# Fitting a minibinder to a release factor methyltransferase

This site mixes two kinds of chemistry. Its helices carry leucine, isoleucine and valine among polar and charged side chains, so a binder must cover greasy patches without stranding polar groups that lose their water. The target is a peptide chain release factor N(5)-glutamine methyltransferase from Reichenbachiella, possibly just one domain of it.

Target sequence: MKVIFPKETQQSILAILSLSYDIAEASSLSFLLVEHVFGWTRTSIIINSAHTPTLAQQNLLDSCLVRLQNQEPIQYIIGMADFYGRTFHVNEYTLIPRQETESLIQYIKAYQAWSQPKIADIGTGSGCIPCTLSLEMATSEVHAYDISEEALSVATQNAQALGCSSIQFHSIDILHDSLAESGFDLIVSNPPYVLQSEKNTMHANVLEHEPHLALFVEDDNPLVFYKVIARQAKTALKPGGVLFFEINEQYGNPTEGLLLSLGYHHTQIHLDIHGKDRFVSAQWG

Starting 64-residue minibinder: MFKLEIPLFKYDSPESYATIEELAKKIKENLDKRSGDKDKYKVEVEPYKDGDEIDYTLKVEERS

Predicted starting complex, target first:
């Protein structure tokens, strides 16, 4: 039985991945992959003790390398993504949580003193937002909505794994159905906002592997989700309730203008960690 | 002139060879896309016997 060494193995994977990825990304992927397949840490690589791989480990490594060459995101290959210091299950039916979205949690927590808030997350995907809000705001009542039963299954799994099983998950087509629940202190949404015409500028790992329902809107109606959600939120929010959106950086002003035109007040545009417009908040009533 | 030879640690299995061939095919496709030239790179998988086992070498070579 052939023995392998962690350092040489990681370097071989890096060499293979460097044929298709830039060197910095290939390096990061190689460390993630050896951890996933073999359980090796950076410390394991330094110690560099001999290992005899199992057939299952060899098959898994090869399968992962093929998937990476197909531009599949590492998060779907591993089945896990990090968000706000926690690990979430993900698959092809859920948008991979973005680092930028973590600032949404921080802005919500800082927005006001929250006392037992009733919260809705619209378009919840993997459940990264509602699970994080439930854990960070321990007295909250959290409702999470998505059109995708497959995404809701993942979100439910995450809620169970993270100890926030009290979250109530709901299936809804927000564009055509009305929210049945009301009395919310906070409604939050990261809805689709990528134009169909922008497909050709996207990296293959997103375009070919992430769910299009979570990404795309028609070019002639770029704010469709924002408009519909904001209209429904007028009924679903308590007086003084708060609406938070994640937005495309170029739509900060248009989204703020939309909310003002619908009768919202105290609108704010918030920046992400790169100084770009990323969120819009407003109050109702 | 670029040349890369990577020994692959494999058990003797038809499934392992098919997966490695798919890997080589995808690497070739990605190299062709990045370079814009389908004749620039040669990508091969060479099996060899290592005791009672079949092992593999992934070879990537830039053509002149």
């Amino acid at each position: 039985m052939k023995v392998i060494f962690p350092k040489e193995t990681q370097q071989s994977i890096l060499a293979i991945l460097s044929l298709s990825y830039d060197i910095a990304e290939a390096s990061s992927l190689s460390f993630l992959l050896v951890e996933h397949v073999f359980g090796w840490t950076r410390t394991s690589i330094i110690i560099n003790s001999a290992h005899t791989p199992t057939l299952a480990q060899q098959n898994l490594l090869d399968s992962c390398l093929v998937r990476l060459q197909n531009q599949e995101p590492i998060q779907y290959i591993i089945g896990m993504a990090d968000f706000y210091g926690r690990t979430f299950h993900v698959n092809e039916y859920t948008l991979i949580p973005r680092q930028e979205t973590e600032s949404l949690i921080q802005y919500i927590k800082a927005y006001q003193a929250w006392s037992q808030p009733k919260i809705a997350d619209i378009g919840t995907g993997s459940g990264c937002i509602p699970c994080t809000l439930s854990l960070e705001m321990a007295t909250s009542e959290v409702h999470a909505y998505d059109i995708s039963e497959e995404a809701l299954s993942v979100a439910t799994q995450n809620a169970q794994a993270l100890g926030c099983s009290s979250i109530q998950f709901h299936s809804i087509d927000i564009l055509h159905d009305s929210l049945a629940e009301s009395g919310f202190d906070l409604i939050v949404s990261n809805p689709p906002y990528v134009l169909q015409s922008e497909k050709n500028t996207m990296h293959a790992n997103v375009l070919e592997h992430e769910p299009h329902l979570a990404l795309f809107v028609e070019d002639d109606n770029p704010l469709v989700f924002y408009k519909v959600i904001a209209r429904q939120a007028k009924t679903a929010l308590k007086p003084g309730g708060v609406l938070f959106f994640e937005i495309n950086e170029q739509y900060g002003n248009p989204t703020e203008g939309l909310l003002l035109s619908l009768g919202y007040h105290h609108t704010q545009i918030h920046l992400d960690i790169h100084g770009k417009d990323r969120f819009v908040s407003a109050q109702w009533g | 002139m670029f040349k890369l030879e990577i020994p692959l640690f494999k058990y003797d299995s038809p499934e392992s060879y098919a997966t490695i061939e798919e890997l080589a095919k995808k690497i070739k496709e990605n190299l062709d896309k990045r370079s814009g030239d389908k004749d620039k790179y040669k990508v091969e998988v060479e099996p060899y016997k290592d005791g009672d086992e079949i092992d593999y070498t992934l070879k990537v070579e830039e053509r002149s």

All structures and outcomes here are computed predictions, not laboratory measurements. Each candidate edits the binder and is compared with the parent sequence, meaning the best design so far.

## 1. Phe2→Tyr + Ile6→Leu

With Phe2→Tyr + Ile6→Leu introduced, predicted affinity falls. In the parent, binder Phe2 grazes target Leu19, while Ile6, on the first strand, rests against target Ser12, Ala15 and Ile16. The candidate has no reliable pose. Either the added hydroxyl or the shifted branching could spoil the fit.

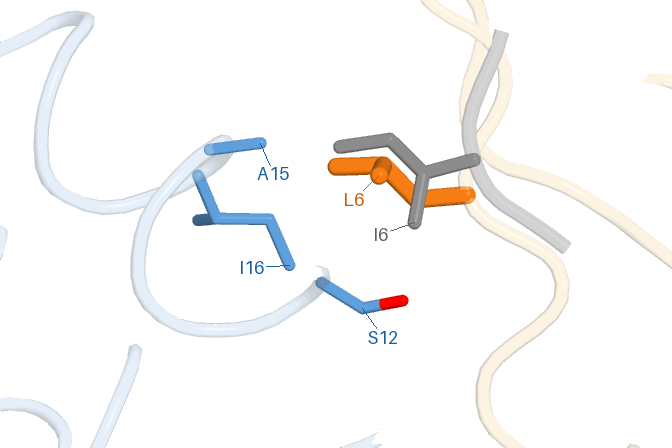
Ile6→Leu beside target Ser12, Ala15 and Ile16, with the old side chain gray, the new one orange and target residues blue. In every panel, a dashed line is a polar contact in that particular model; the text counts only contacts that most of the models share.

## 2. Ser13→Thr

Judged against the parent sequence, the Ser13→Thr variant's predicted hold is firmer. This binder loop position goes from no lasting contact to brushing target Leu55, although binder Phe9 loses target Phe38. The extra methyl may add a little nonpolar contact or steady the loop. Thr13 is carried forward.

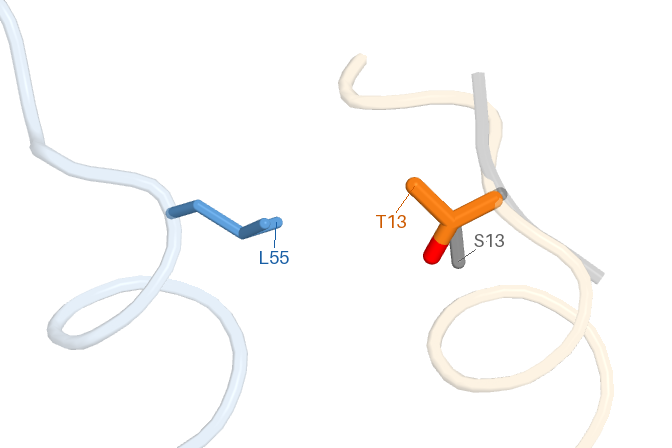
Ser13→Thr beside target Leu55.

## 3. Leu4→Met + Ile6→Arg

Leu4→Met + Ile6→Arg is expected to come out far behind the parent sequence. Binder Leu4 covers target Ala15 and Leu19, next to the patch under Ile6, and the candidate cannot be placed with confidence. A long, charged arginine on that largely nonpolar surface is the likelier culprit, though neither edit is isolated.

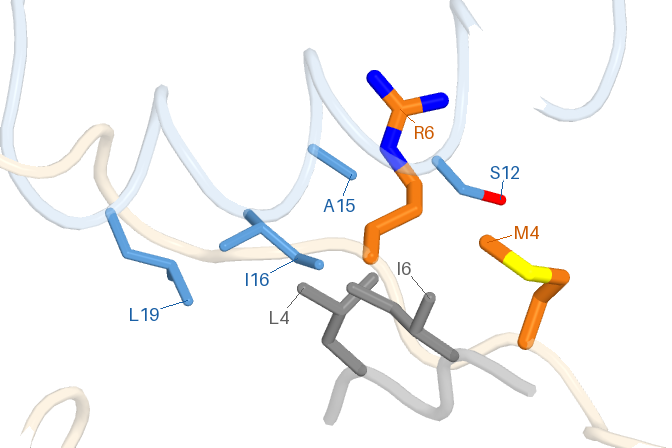
Ile6→Arg and Leu4→Met, overlaid on the parent's pose, with target Ser12, Ala15, Ile16 and Leu19.

## 4. Thr19→Leu

The binder receives Thr19→Leu, and the predicted outcome is an improvement. From the binder's helix, threonine reaches only target Asp62, whereas leucine also lies against Asn59 and Ser63. Broader coverage, even of polar residues, apparently outweighs a lost hydrogen bond between binder Asn30 and target Ser20. Leu19 joins the parent sequence.

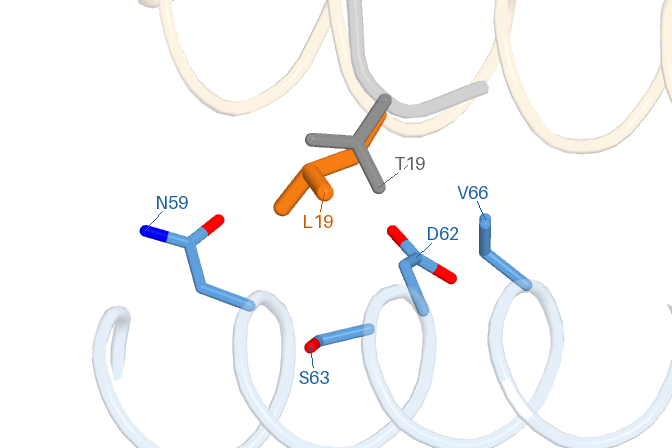
Thr19→Leu beside target Asn59, Asp62, Ser63 and Val66.

## 5. Glu15→Met + Ile20→Tyr

With Glu15→Met + Ile20→Tyr, predicted affinity drops sharply. In the binder's helix, Met15 gives up glutamate's faint contact with target Asn59, while Tyr20 presses on target Asp62, which isoleucine only skims. Binder Leu19 loses target Asn59 and Ser63, though binder Asn30 regains target Ser20. The bulky ring may displace the helix, but the glutamate's loss could also matter.

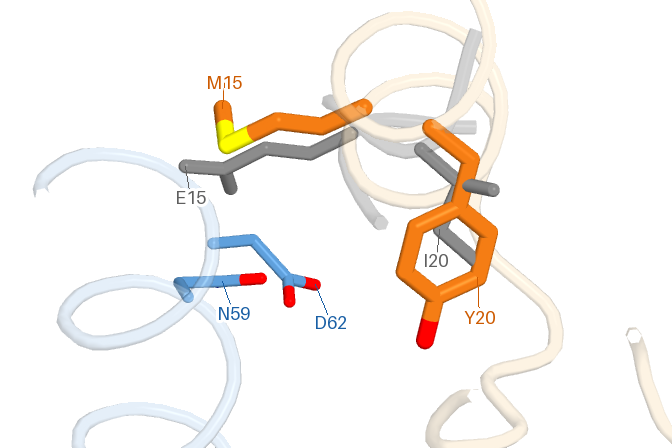
Ile20→Tyr and Glu15→Met beside target Asn59 and Asp62.

## 6. Tyr11→Ser

The computed effect of Tyr11→Ser on binding is unfavorable. This binder loop tyrosine hydrogen-bonds to the backbone of target Pro53 and lies against Thr54, Leu55 and Gln58. Serine manages only a light touch on Gln58. It keeps a hydroxyl, but seems to lack the ring's reach and packing surface.

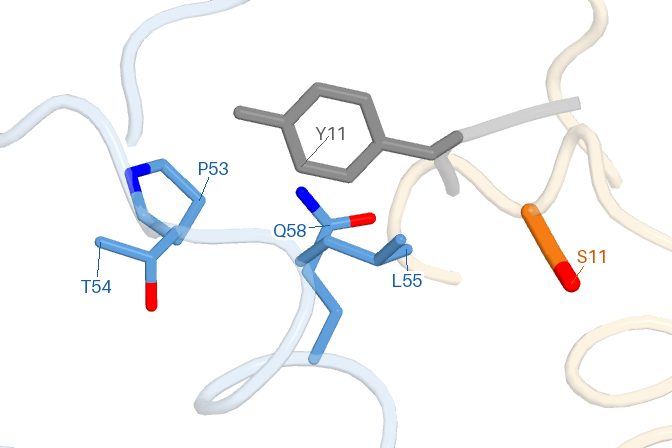
Tyr11→Ser beside target Pro53, Thr54, Leu55 and Gln58.

## 7. Ile6→Asp + Glu15→Ser

Once Ile6→Asp + Glu15→Ser is introduced, modelled affinity falls steeply. The parent has binder Ile6 against target Ile16 and binder Glu15 just reaching target Asn59; no dependable pose emerges for the candidate. Burying a carboxylate against isoleucine should be costly, although the edit at position 15 may share the blame.

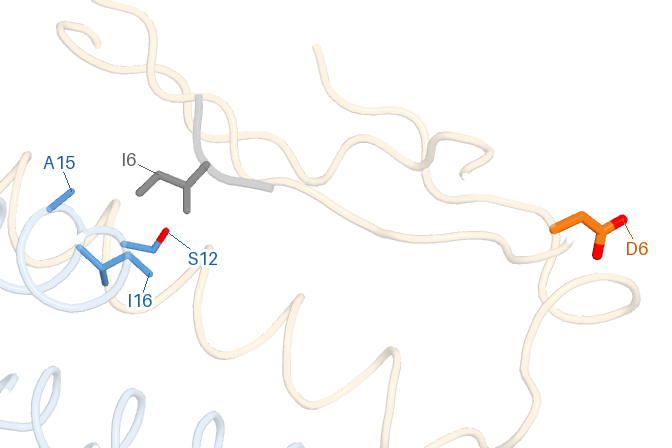
Ile6→Asp, overlaid on the parent's pose, with target Ser12, Ala15 and Ile16.

## 8. Tyr48→Asp

Compared with the parent sequence, the Tyr48→Asp variant's predicted grip is neither firmer nor looser. Neither side chain, on the binder's second strand, keeps contact with the target, which probably explains why so drastic a swap goes unnoticed. Tyr48 stays.

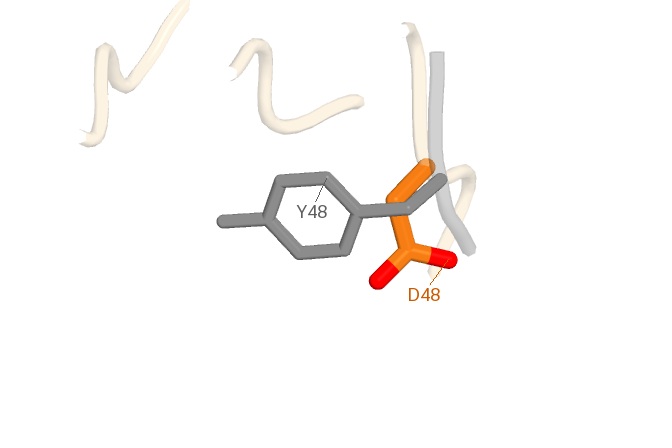
Tyr48→Asp, with no target residue near enough to draw.

## 9. Tyr11→Val + Leu23→Met

Tyr11→Val + Leu23→Met is predicted to trail the parent sequence. Binder Val11 retains none of tyrosine's contacts with target Pro53, Thr54, Leu55 and Gln58. In the binder's helix, Met23 keeps target Leu65 but lets go of Val66. Both edits shed packing, so either could contribute.

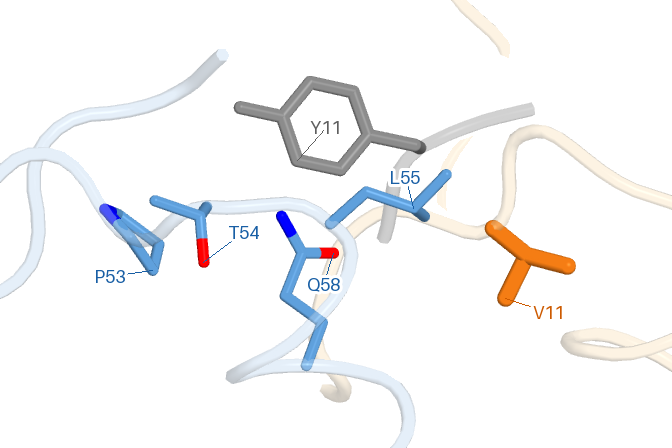
Tyr11→Val beside target Pro53, Thr54, Leu55 and Gln58.

## 10. Tyr11→Arg + Asp55→Leu

The edits are Tyr11→Arg + Asp55→Leu, and the modelled outcome is a decline. Binder Arg11 trades the ring's contacts for a hydrogen bond to target Gln58 and a salt bridge with target Asp62. On the binder's third strand, Leu55 still touches target Lys2 but cannot replace aspartate's salt bridge to it. The new polar contacts seem not to cover these combined losses.

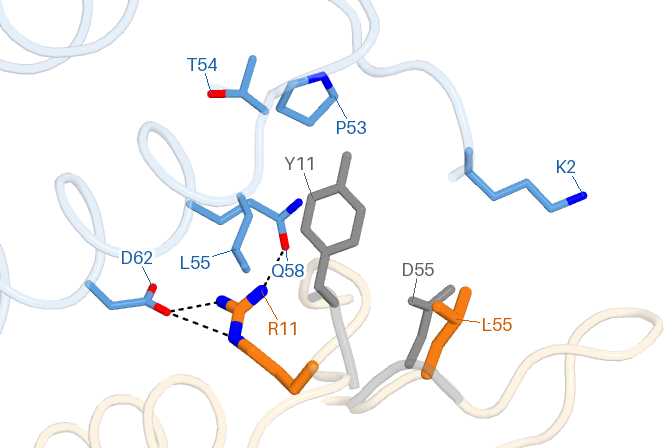
Tyr11→Arg and Asp55→Leu beside target Lys2, Pro53, Thr54, Leu55, Gln58 and Asp62.

## 11. Lys26→Leu

With Lys26→Leu, affinity is expected to stay put. From the binder's helix, both side chains lie against target Gln69 and Asn70. Leucine forfeits the hydrogen bond to Asn70 but picks up target Val66, plausibly an even exchange. The parent keeps Lys26.

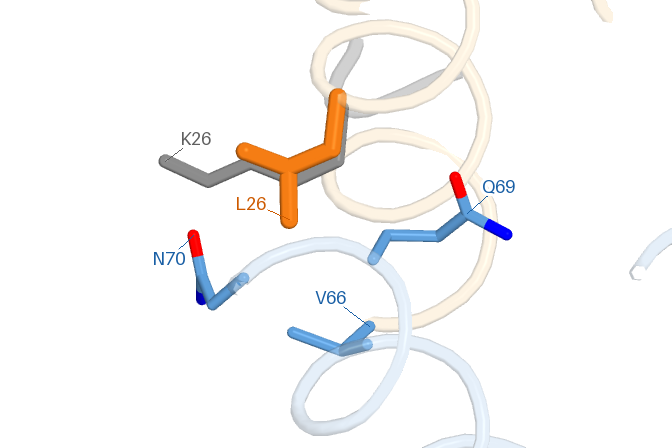
Lys26→Leu beside target Val66, Gln69 and Asn70.

## 12. Lys10→Ser + Arg34→Lys

Lys10→Ser + Arg34→Lys has a favorable predicted effect on binding. Binder loop position 10 gives up a salt bridge with target Asp62 and gains a backbone hydrogen bond to target Lys2. Binder Lys34 only grazes target Leu19, whose backbone arginine hydrogen-bonds to, and binder Asp50 loses its salt bridge with target Lys2. The loop may sit better, but these contacts do not clearly explain the gain. Both edits are carried forward.

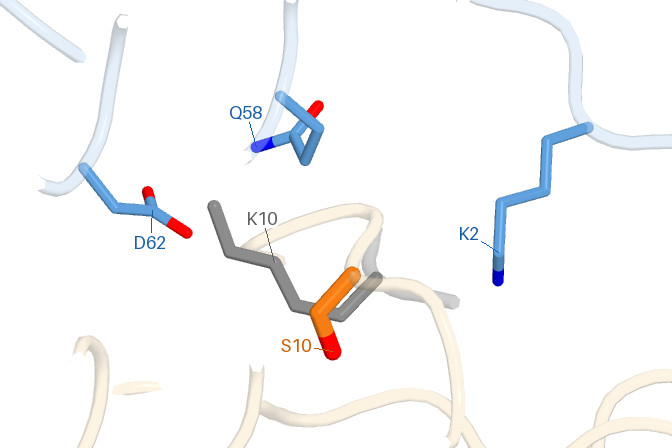
Lys10→Ser beside target Lys2, Gln58 and Asp62.

## 13. Phe9→Ile

With Phe9→Ile in place, computed affinity holds steady. Both binder loop residues rest on target Ile4; isoleucine also touches target Lys2 and makes a backbone hydrogen bond to Gln58. Nonpolar bulk may matter more here than an aromatic ring. Phe9 remains.

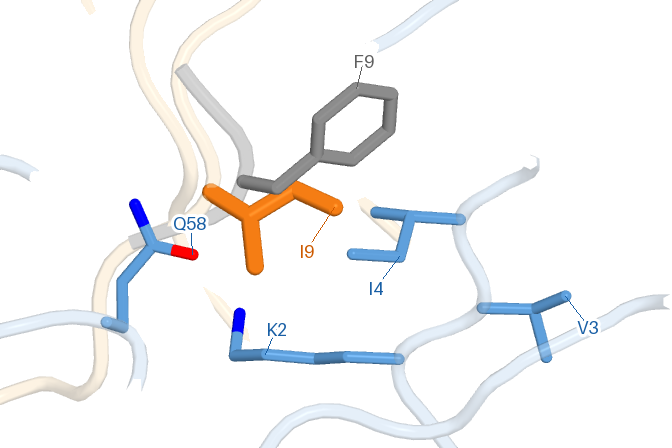
Phe9→Ile beside target Lys2, Val3, Ile4 and Gln58.

## 14. Asp50→Glu

The Asp50→Glu variant's predicted hold matches the parent's. This position on the binder's second strand now has no lasting target contact, and lengthening the acid by one methylene creates none. The edit is not kept.

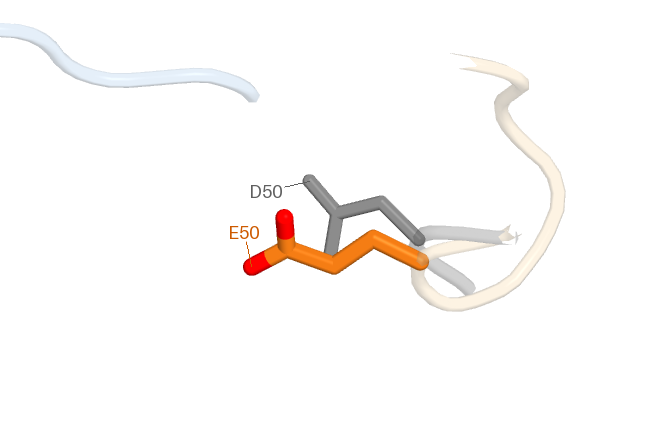
Asp50→Glu, with no target residue within drawing range.

## 15. Leu4→Gln + Glu22→Lys

Leu4→Gln + Glu22→Lys is expected to come out ahead of the parent sequence. Binder Gln4 only skims target Ala15 and Leu19, where leucine sits closely, and helix position 22 stays on target Val66 despite its reversed charge. Elsewhere, binder Pro7 gains a backbone hydrogen bond to target Ser12, and binder Phe9 reaches target Thr9 and Ser12, while contacts with target Thr54 and Ile16 lapse. The strand and loop may be settling differently, but neither edit can take sole credit. Both enter the parent sequence.

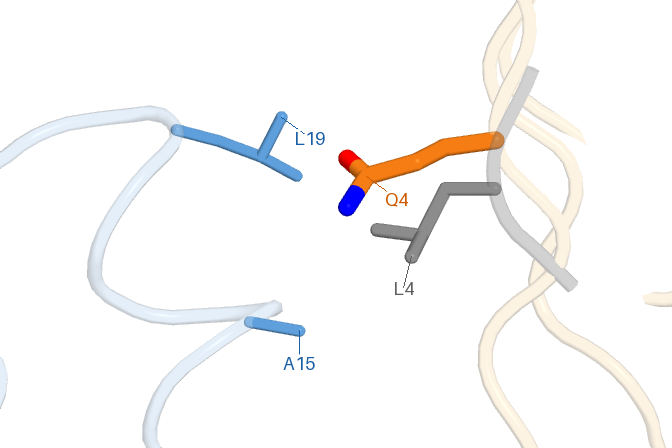
Leu4→Gln beside target Ala15 and Leu19.

## 16. Leu23→Phe

The edit is Leu23→Phe, and the predicted result is a severe decline. Binder Leu23 nestles against target Leu65 and Val66, whereas the phenylalanine candidate has no trustworthy pose. The rigid ring is probably too large for this spot. Together with the methionine candidate, this suggests that shape matters as well as hydrophobicity.

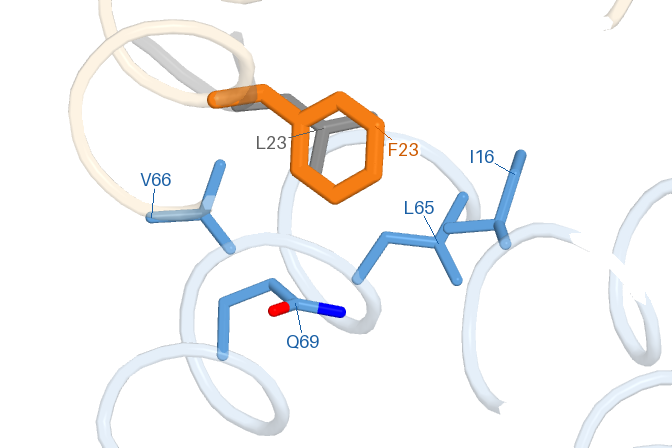
Leu23→Phe beside target Ile16, Leu65, Val66 and Gln69.

## 17. Tyr11→Arg + Lys26→Arg

With Tyr11→Arg + Lys26→Arg, predicted affinity decreases greatly. Binder Arg26 preserves lysine's contacts with target Gln69 and Asn70. Binder Arg11 loses target Pro53 and Leu55 and, despite a backbone hydrogen bond to Gln58, puts positive charge near target Lys2. The backbone hydrogen bonds of binder Pro7 and Ser10 also vanish. Position 11 is the likelier cause, though it is not isolated here.

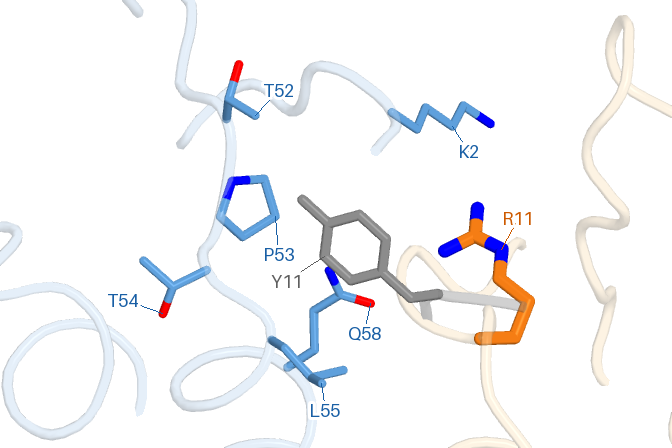
Tyr11→Arg beside target Lys2, Thr52, Pro53, Thr54, Leu55 and Gln58.

## What this target wants

The best design is candidate 15, which carries Leu4→Gln + Lys10→Ser + Ser13→Thr + Thr19→Leu + Glu22→Lys + Arg34→Lys. Its interface is modelled with confidence, and it is predicted to bind far better than the start.

Final sequence: MFKQEIPLFSYDTPESYALIEKLAKKIKENLDKKSGDKDKYKVEVEPYKDGDEIDYTLKVEERS

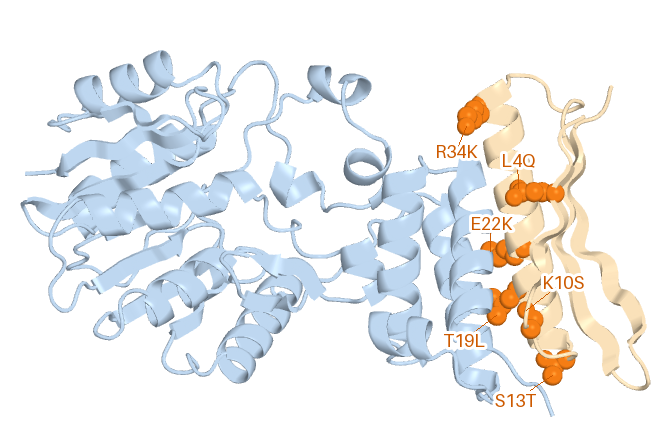
The final complex, with the target pale blue, the binder pale orange and side chains that differ from the start as orange spheres.

The predictions favor a binder helix with leucine at position 19, spanning target Asn59, Asp62 and Ser63, and leucine at 23, against target Leu65 and Val66. In the binder's loop they favor threonine at 13 and tyrosine at 11, whose ring packs against the target while its hydroxyl can reach the backbone of target Pro53. Binder Ile6 suits target Ser12, Ala15 and Ile16, although its replacements all come paired with other edits. Gln4 with Lys22, and Ser10 with Lys34, are supported only as pairs.

The final model also has binder Phe2, Ile27 and Val60 covering target Leu19, binder Ser16 and Asn30 hydrogen-bonding to target Asn59 and Gln69 respectively, and binder Asp55 pairing with target Lys2. Their individual contributions are untested. Binder position 9 accepts phenylalanine or isoleucine, 26 accepts lysine or leucine, and the edits at 48 and 50 make little predicted difference.

The predictions argue most directly against phenylalanine at binder position 23 and serine at 11. With less certainty, they also disfavor valine or arginine at 11, a charge at 6, and tyrosine at 20 combined with the loss of Glu15.